# Minibinder variants against a Salmonella enterica alpha/beta fold hydrolase

Target, alpha/beta fold hydrolase from Salmonella enterica: MPYTTESSKIFYQTAGEGPLVVLLHGLLMRGQIWVENGLVQVLSRNFRVVYPDLLGHGFSDKSSDIKEYEAEQQAGIIAELIKSLGYGKAHIIGYSSGAWLATVMAQYYSNMVTSLVIGGWNIVNGLPEVSGRKLSFDMFMEFAMKTTPDLALSVCSTSEKGLRCYFNILREHNLMDNFLKTLKIPLMLWGGKADPYYNAMKKLASEFHAPFIIGSGNHITEILNPDVLSMEQINHFIFSCCSE

Starting minibinder: SERREKLEELFPQVEHVYEMFKRFQKRLKDDPLEQKLFVFRSFKKKFNKLREEFERISGGSDSELAKKIKKLLDETEKELDELLREYEKEAKQ

The two are predicted to dock like this:
């Protein structure tokens, strides 16, 4: 079934069989990015993989009501998806804004998260600052236009308002100060060496003794074209977390 | 009716990409030439796809909506081609 039925309609696809893995894409993207970059194919050998279009994206609902994008509400949609597929828990992989949502899942629904892979994201500080202010949606669009204009040009008028709502919630959301100190979920970090987040992720990985997969890309190209070795390392991490 | 519905879906897409083109033309005015070429060549590819879609849907129709879409595509294409020609000439110097 391509859509959820119990809350805001979220388009999703699945592949493979086994323990559930949820893939959460970045801003401006769709669940299909995970097929295009090869990660679904790697993971579906051992797992059931679900890759939704997040709220405001792709074929999913695109409300302009910012209340529908609240962090706990969005995590609740993912929790409902996991349950609707017949699971009580899932491994969660998120990249960039999807990594933010993955951490929100771990915060509000920790008993449903088996392991956590956080790509291209600063868990502690969130969005980077430019000239002393958190990155704006328009600044992010300018970055996307300059680096991957085809992705930026894929945004249509009907989706832009929803994407702004999504971004504004992410921009204003603060993780609890003790989130990392109390995290019991196995954690892996993933990031490109050319990503502005690289140094923050490296420091976090060292502090928490978490595996850190280092790719060659920048913030956007790393999810578009991940190294095969990086994908196999993610697969091995998830597999190592399935027992018990 | 089906043609009209498809054109009604297409028109906002063309308007949106045109608005983005004008916004980034202004926003990137002082950016390096190579950056501007990279961005606006992608706009050209996008408008070419929109034109192809328009031609496929309209089938040569001269309805009011088809005329509006064609006019916007023609004006955009002229503006974008002139801009790219200027940048490409500058790049050869």
């Amino acid at each position: 079934m391509p859509y959820t039925t119990e809350s805001s309609k979220i388009f999703y696809q699945t592949a493979g069989e086994g323990p559930l893995v949820v893939l959460l894409h970045g801003l401006l993207m769709r669940g299909q990015i995970w097929v295009e970059n090869g990660l679904v194919q790697v993971l579906s050998r051992n797992f059931r993989v679900v890759y939704p279009d997040l709220l405001g994206h792709g074929f999913s609902d695109k409300s302009s009501d910012i209340k529908e994008y609240e962090a706990e509400q969005q995590a609740g949609i993912i929790a409902e998806l996991i349950k609707s597929l017949g699971y009580g828990k899932a491994h969660i992989i998120g990249y960039s804004s999807g990594a933010w949502l993955a951490t929100v899942m771990a915060q509000y629904y920790s008993n449903m998260v088996t392991s956590l892979v956080i790509g291209g994201w600063n868990i502690v500080n969130g969005l980077p600052e430019v000239s002393g202010r958190k990155l704006s949606f328009d600044m992010f669009m300018e970055f996307a236009m300059k680096t991957t204009p085809d992705l930026a040009l894929s945004v249509c008028s009907t989706s832009e308002k929803g994407l702004r709502c999504y971004f504004n919630i992410l921009r204003e959301h603060n993780l609890m100060d003790n989130f990392l100190k109390t995290l019991k979920i196995p954690l892996m970090l993933w990031g490109g060496k050319a990503d502005p987040y690289y140094n923050a992720m490296k420091k976090l990985a060292s502090e928490f003794h978490a595996p850190f997969i280092i790719g060659s890309g920048n913030h956007i190209t790393e999810i578009l074209n991940p190294d095969v070795l990086s994908m196999e390392q993610i697969n091995h991490f998830i597999f190592s977390c399935c027992s018990e | 009716s089906e043609r009209r519905e498809k054109l009604e879906e297409l028109f906002p897409q063309v308007e949106h990409v045109y608005e983005m083109f004008k916004r980034f033309q202004k926003r990137l005015k002082d950016d390096p030439l190579e950056q501007k070429l990279f961005v606006f060549r992608s706009f050209k590819k996008k408008f070419n796809k929109l034109r192809e879609e328009f031609e496929r849907i309209s089938g040569g129709s001269d309805s009011e909506l088809a005329k509006k879409i064609k006019k916007l595509l023609d004006e955009t294409e002229k503006e974008l081609d002139e801009l790219l020609r200027e940048y490409e000439k500058e790049a050869k110097q």

All structures and binding outcomes here were computed, and none was measured.

Variant 1. Should D31E/Q35F/F38W be adopted, the prediction ran, the target would be held far more weakly. Binder D31 had formed a salt bridge with target K146, Q35 had hydrogen-bonded to that lysine's backbone, and F38 had rested against target T147 and P149. No reliable pose emerged to show which change mattered. The starting design remained the incumbent.

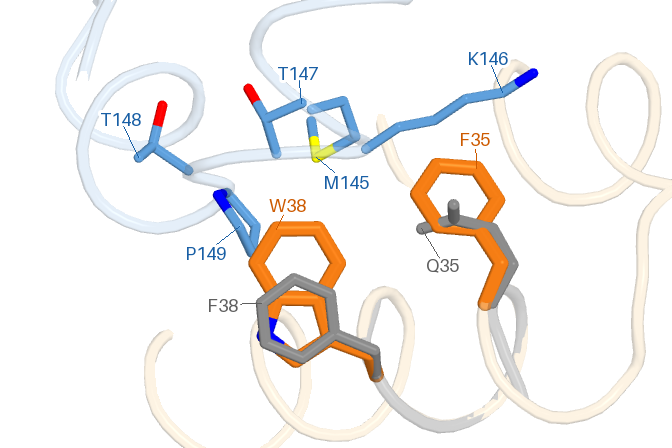
F38W and Q35F overlaid on the earlier pose near target K146, T147 and P149, with old side chains gray, new ones orange and target residues blue. Dashes in these pictures mark polar contacts in a single prediction; the text goes by what most predictions agree on, which may be fewer bonds.

Variant 2. Given P12A/R27H/S42P, the variant was expected to fall short of the incumbent. Binder H27 made a hydrogen bond to target E142 where arginine had made a salt bridge. Binder P42 still met target P149, though proline may have strained the second helix. Position 12 stayed peripheral.

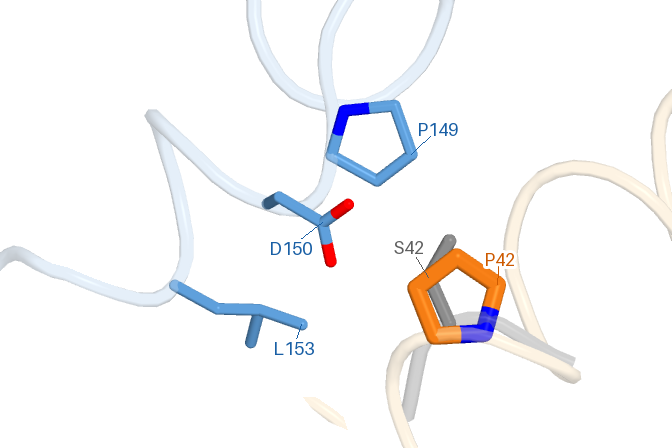
S42P beside target P149, D150 and L153.

Variant 3. What P12A/F38E produced was far weaker predicted binding. Binder position 12 still grazed target S157, but E38 lost the ring's packing against target T147 and P149, probably because a carboxylate suits that patch poorly. The Q35 hydrogen bond to target K146 and the K45 salt bridge to target D150 also disappeared.

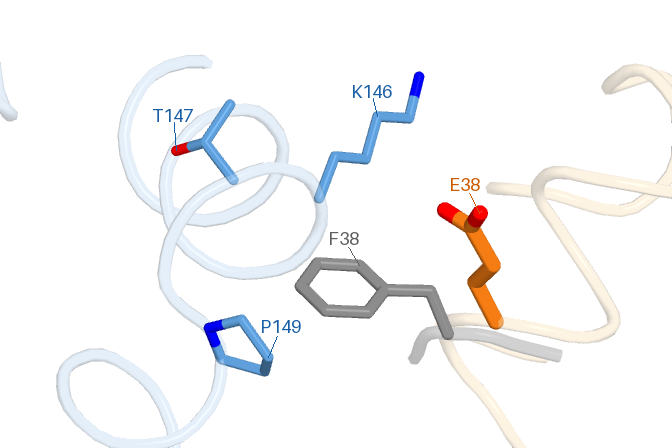
F38E beside target K146, T147 and P149.

Variant 4. For D31N/F38W/K45Q, computed affinity declined sharply. Neutral amides replaced the binder charges that had paired with target K146 and D150, and the ring beside target P149 grew. The complex could not be modelled confidently, leaving the cause unresolved.

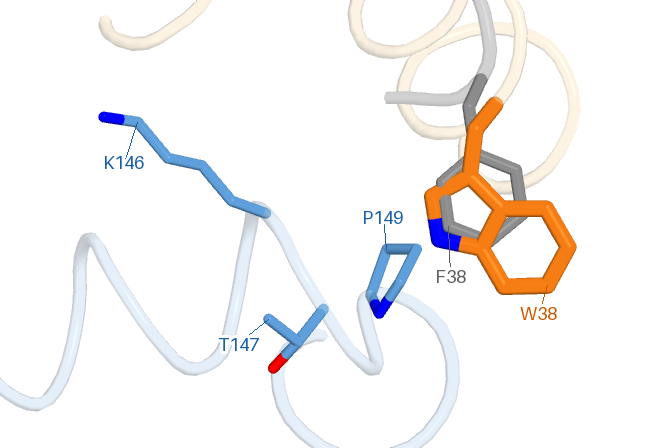
F38W beside target K146, T147 and P149.

Variant 5. Were D31E/S42E adopted, the modelled hold on the target would be much weaker. The binder changed pose: position 31 lost target K146, and E42 met target F11 and Q13. A long, charged side chain may not have fitted where serine had sat against target P149.

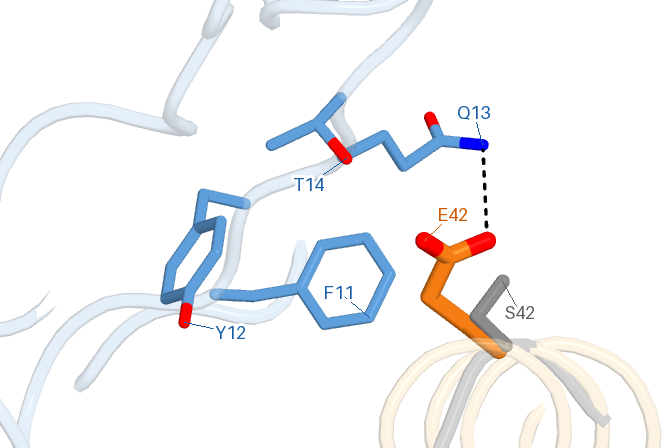
S42E near target F11 and Q13, with the old binder overlaid on the variant's pose.

Variant 6. Given H16T/Q35T/S42F, binding was expected to fall far below the incumbent's. Binder H16 and Q35 had hydrogen-bonded to the backbones of target V155 and K146. Threonines might not reach as far, and F42 might crowd target P149, but the pose was too uncertain to tell.

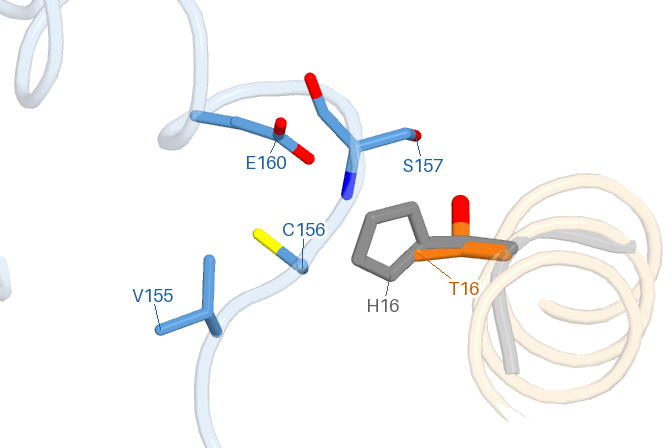
H16T overlaid on the earlier pose near target V155, C156 and S157.

Variant 7. What M20F/S42A produced was tighter predicted binding. Binder M20 had touched target L153, whereas F20 lay against target M141, M145 and E160, plausibly a good setting for an aromatic ring given the methionines. Binder A42 kept target P149, and H16 added hydrogen bonds to the backbones of target C156 and S157. Neither mutation was tested alone, and both passed into the new incumbent.

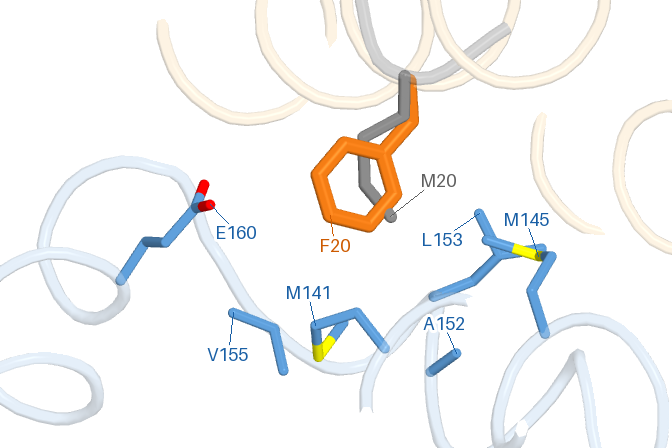
M20F among target M141, M145, L153 and E160.

Variant 8. For H16N/F20S/L28A, predicted affinity dropped steeply. The binder moved, with N16 meeting target S7 and S84, S20 meeting target S8, and A28 finding no stable partner. Shrinking these side chains probably removed too much of the packing at the original site.

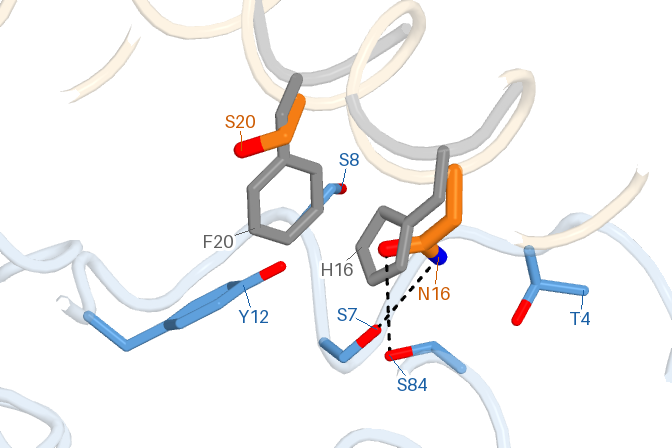
H16N and F20S near target S7, S8 and S84, with the old binder overlaid on the variant's pose.

Variant 9. Should F20Q/L28S/A42I be adopted, the predicted grip would be far looser. Polar groups replaced the binder's nonpolar contacts with target M141, M145 and K146, while a branched residue replaced the alanine beside target P149. No dependable pose was available to separate these effects.

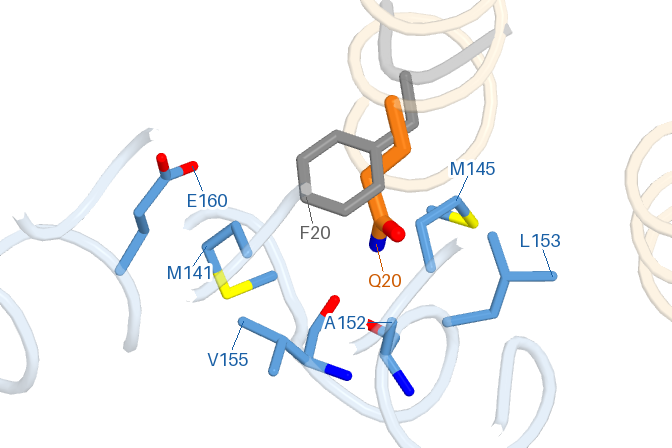
F20Q overlaid on the earlier pose near target M141, M145 and E160.

Variant 10. Given P12S/A42S/K46Y, the variant was expected to bind less well than the incumbent. Binder S42 and Y46 retained target P149 and L153, respectively. However, position 12 lost its glancing contact with target S157, and H16 lost its hydrogen bonds to target C156 and S157, which may have contributed.

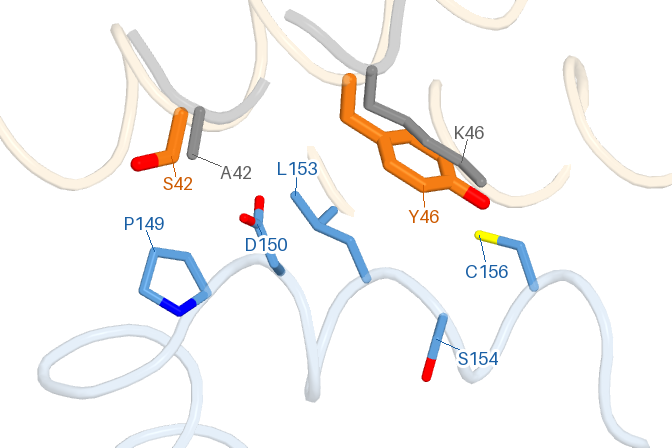
A42S and K46Y beside target P149, D150 and L153.

Variant 11. What Q35M/F38H produced was essentially unaltered predicted binding. Binder M35 still lay against target K146 but gave up the backbone hydrogen bond. H38 supplied one instead while staying on target P149, suggesting that another ring of modest size could serve there. The incumbent was kept.

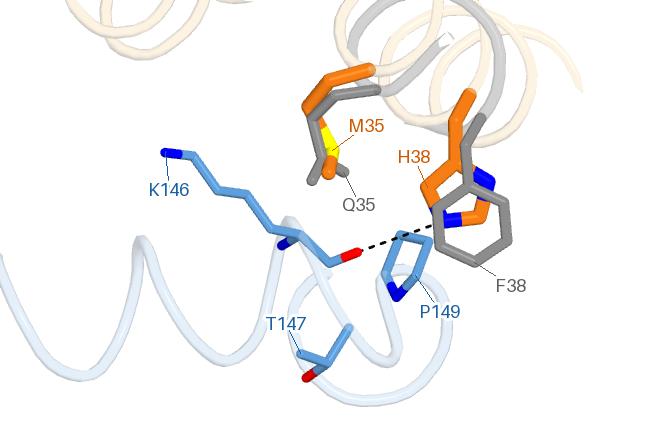
F38H and Q35M beside target K146, T147 and P149.

Variant 12. For L28T/K45E, modelled affinity declined greatly. Binder T28 only brushed target K146, where leucine had packed, and E45 lost the salt bridge to target D150. Both the shorter side chain and the reversed charge were plausible causes.

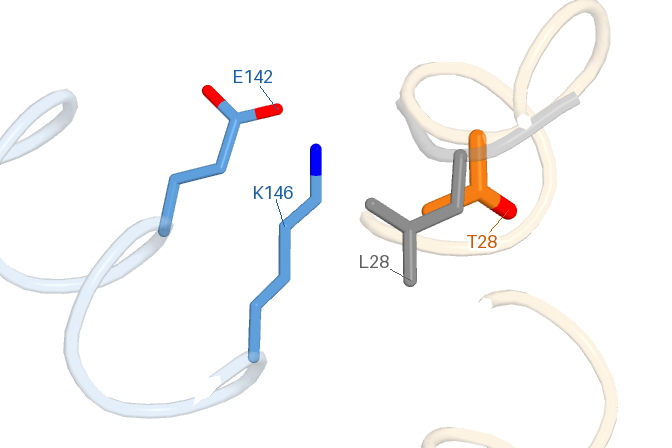
L28T beside target E142 and K146.

Variant 13. Were E5R/Q35L adopted, the target would be held about equally tightly, by prediction. Binder position 5 stayed out of contact. L35 leaned on target K146 without glutamine's hydrogen bond, so that bond appeared dispensable. Binder H16 lost the same bonds as in variant 10, weakening them as an explanation for that decline. Neither mutation was retained.

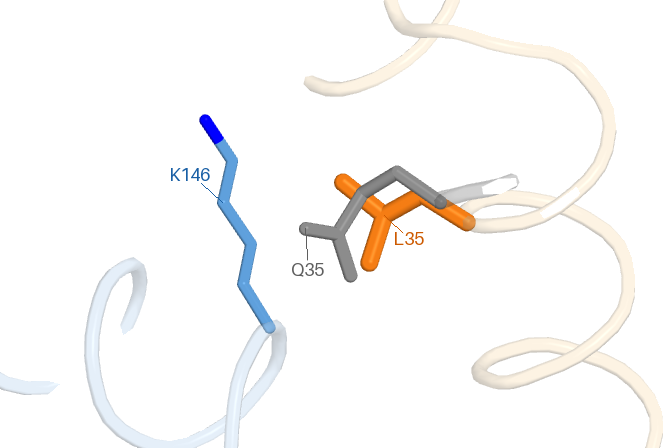
Q35L beside target K146.

Variant 14. Given F24L/Q35E/F38R, the variant was expected to trail the incumbent by a wide margin. The binder gave up the rings that had covered target E142, M145 and P149. Lost aromatic packing was a possible reason, although no trustworthy pose could confirm it.

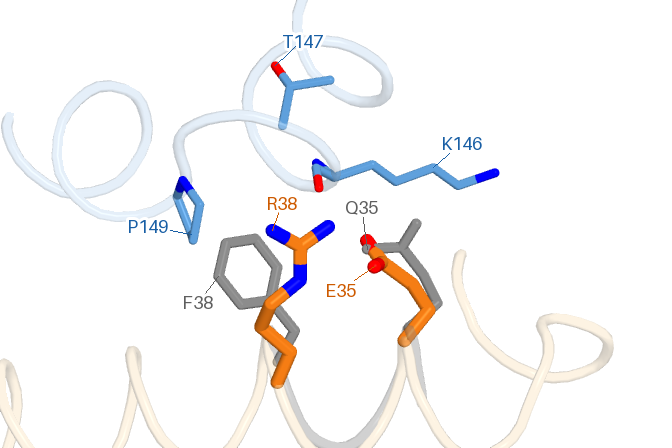
F38R and Q35E overlaid on the earlier pose near target K146, T147 and P149.

Variant 15. What E9I/Q13D/H16L produced was stronger computed binding. Binder position 13, previously without a stable partner, now hydrogen-bonded to the backbone and side chain of target S157, a natural role for aspartate. I9 grazed that serine. L16 gave up histidine's hydrogen bonds and nestled against target V155, C156 and E160. Binder R23 switched its salt bridge from target E160 to D138, K46 bonded to the backbone of target L153, and F20 lost target M145. The three mutations entered the incumbent together, their individual shares unknown.

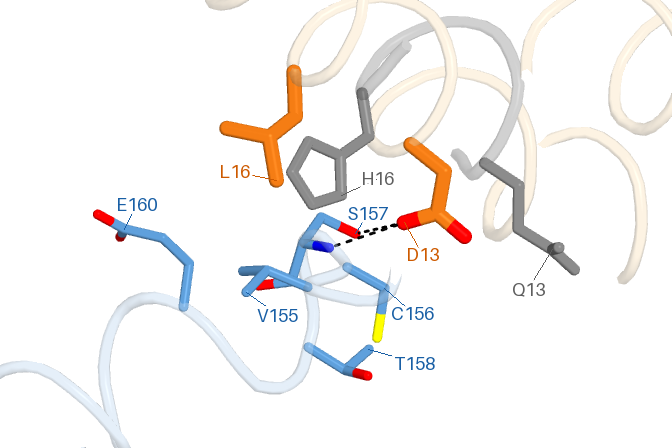
H16L and Q13D beside target V155, C156, S157 and E160.

Variant 16. For P12G/V17L/F24Y, predicted affinity improved. The mutated residues' contacts did not explain why: Y24 kept target E142 and M145, while G12 and L17 remained marginal. Elsewhere, binder I9 gained a backbone hydrogen bond to target S157 and contact with target T158, and F20 reached target V155, suggesting a subtle reseating. This variant became the incumbent.

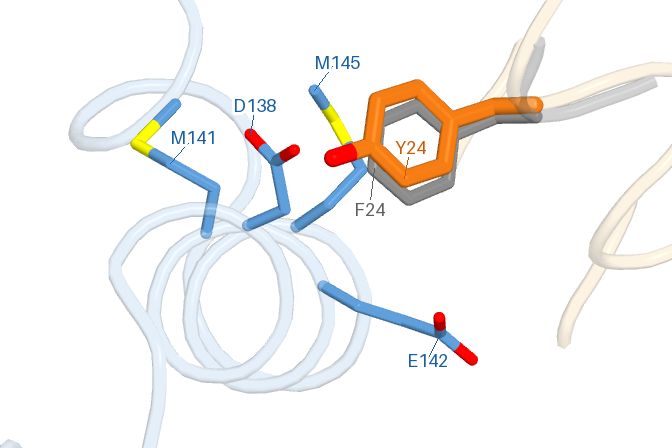
F24Y beside target D138, M141, E142 and M145.

Variant 17. Should I9E/F20Q/V39D be adopted, the expected hold would be far weaker. Binder I9 had contacted target T158, F20 target M141 and V155, and V39 target M145. No convincing pose was found, perhaps because polar and charged replacements are costly to bury against these largely nonpolar partners.

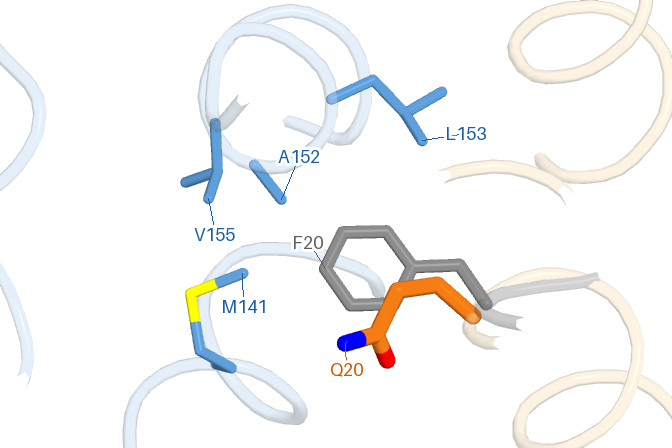
F20Q overlaid on the earlier pose near target M141, L153 and V155.

The best design was variant 16, carrying E9I/P12G/Q13D/H16L/V17L/M20F/F24Y/S42A. It was predicted to bind far better than the start, with a confidently modelled interface.

Final minibinder: SERREKLEILFGDVELLYEFFKRYQKRLKDDPLEQKLFVFRAFKKKFNKLREEFERISGGSDSELAKKIKKLLDETEKELDELLREYEKEAKQ

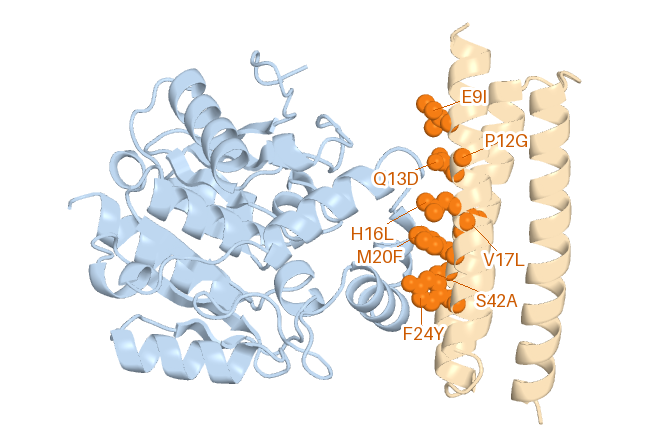
The final complex, with the target pale blue, the binder pale orange and side chains that differ from the start as orange spheres.

The predictions favored a largely nonpolar center: binder F20, Y24, V39 and F43 over target M141, M145, L153 and V155. Beside target P149 they favored a small residue such as alanine at binder position 42, and phenylalanine or histidine at 38. Along the target loop from V155 to T158, they favored aliphatic I9 and L16 together with a hydrogen-bond acceptor, D13.

Around that center, the preferred design paired binder R23, R27 and K45 with target D138, E142 and D150, and met target K146 with acidic D31 and nonpolar L28. Binder position 35 tolerated glutamine, methionine or leucine.

Because mutations always came in groups, the warnings are inferences. The predictions argued against polar replacements at binder positions 20, 28 and 39, bulk or proline at 42, tryptophan or a charged residue at 38, and disruption of the salt bridges made by R27, D31 and K45.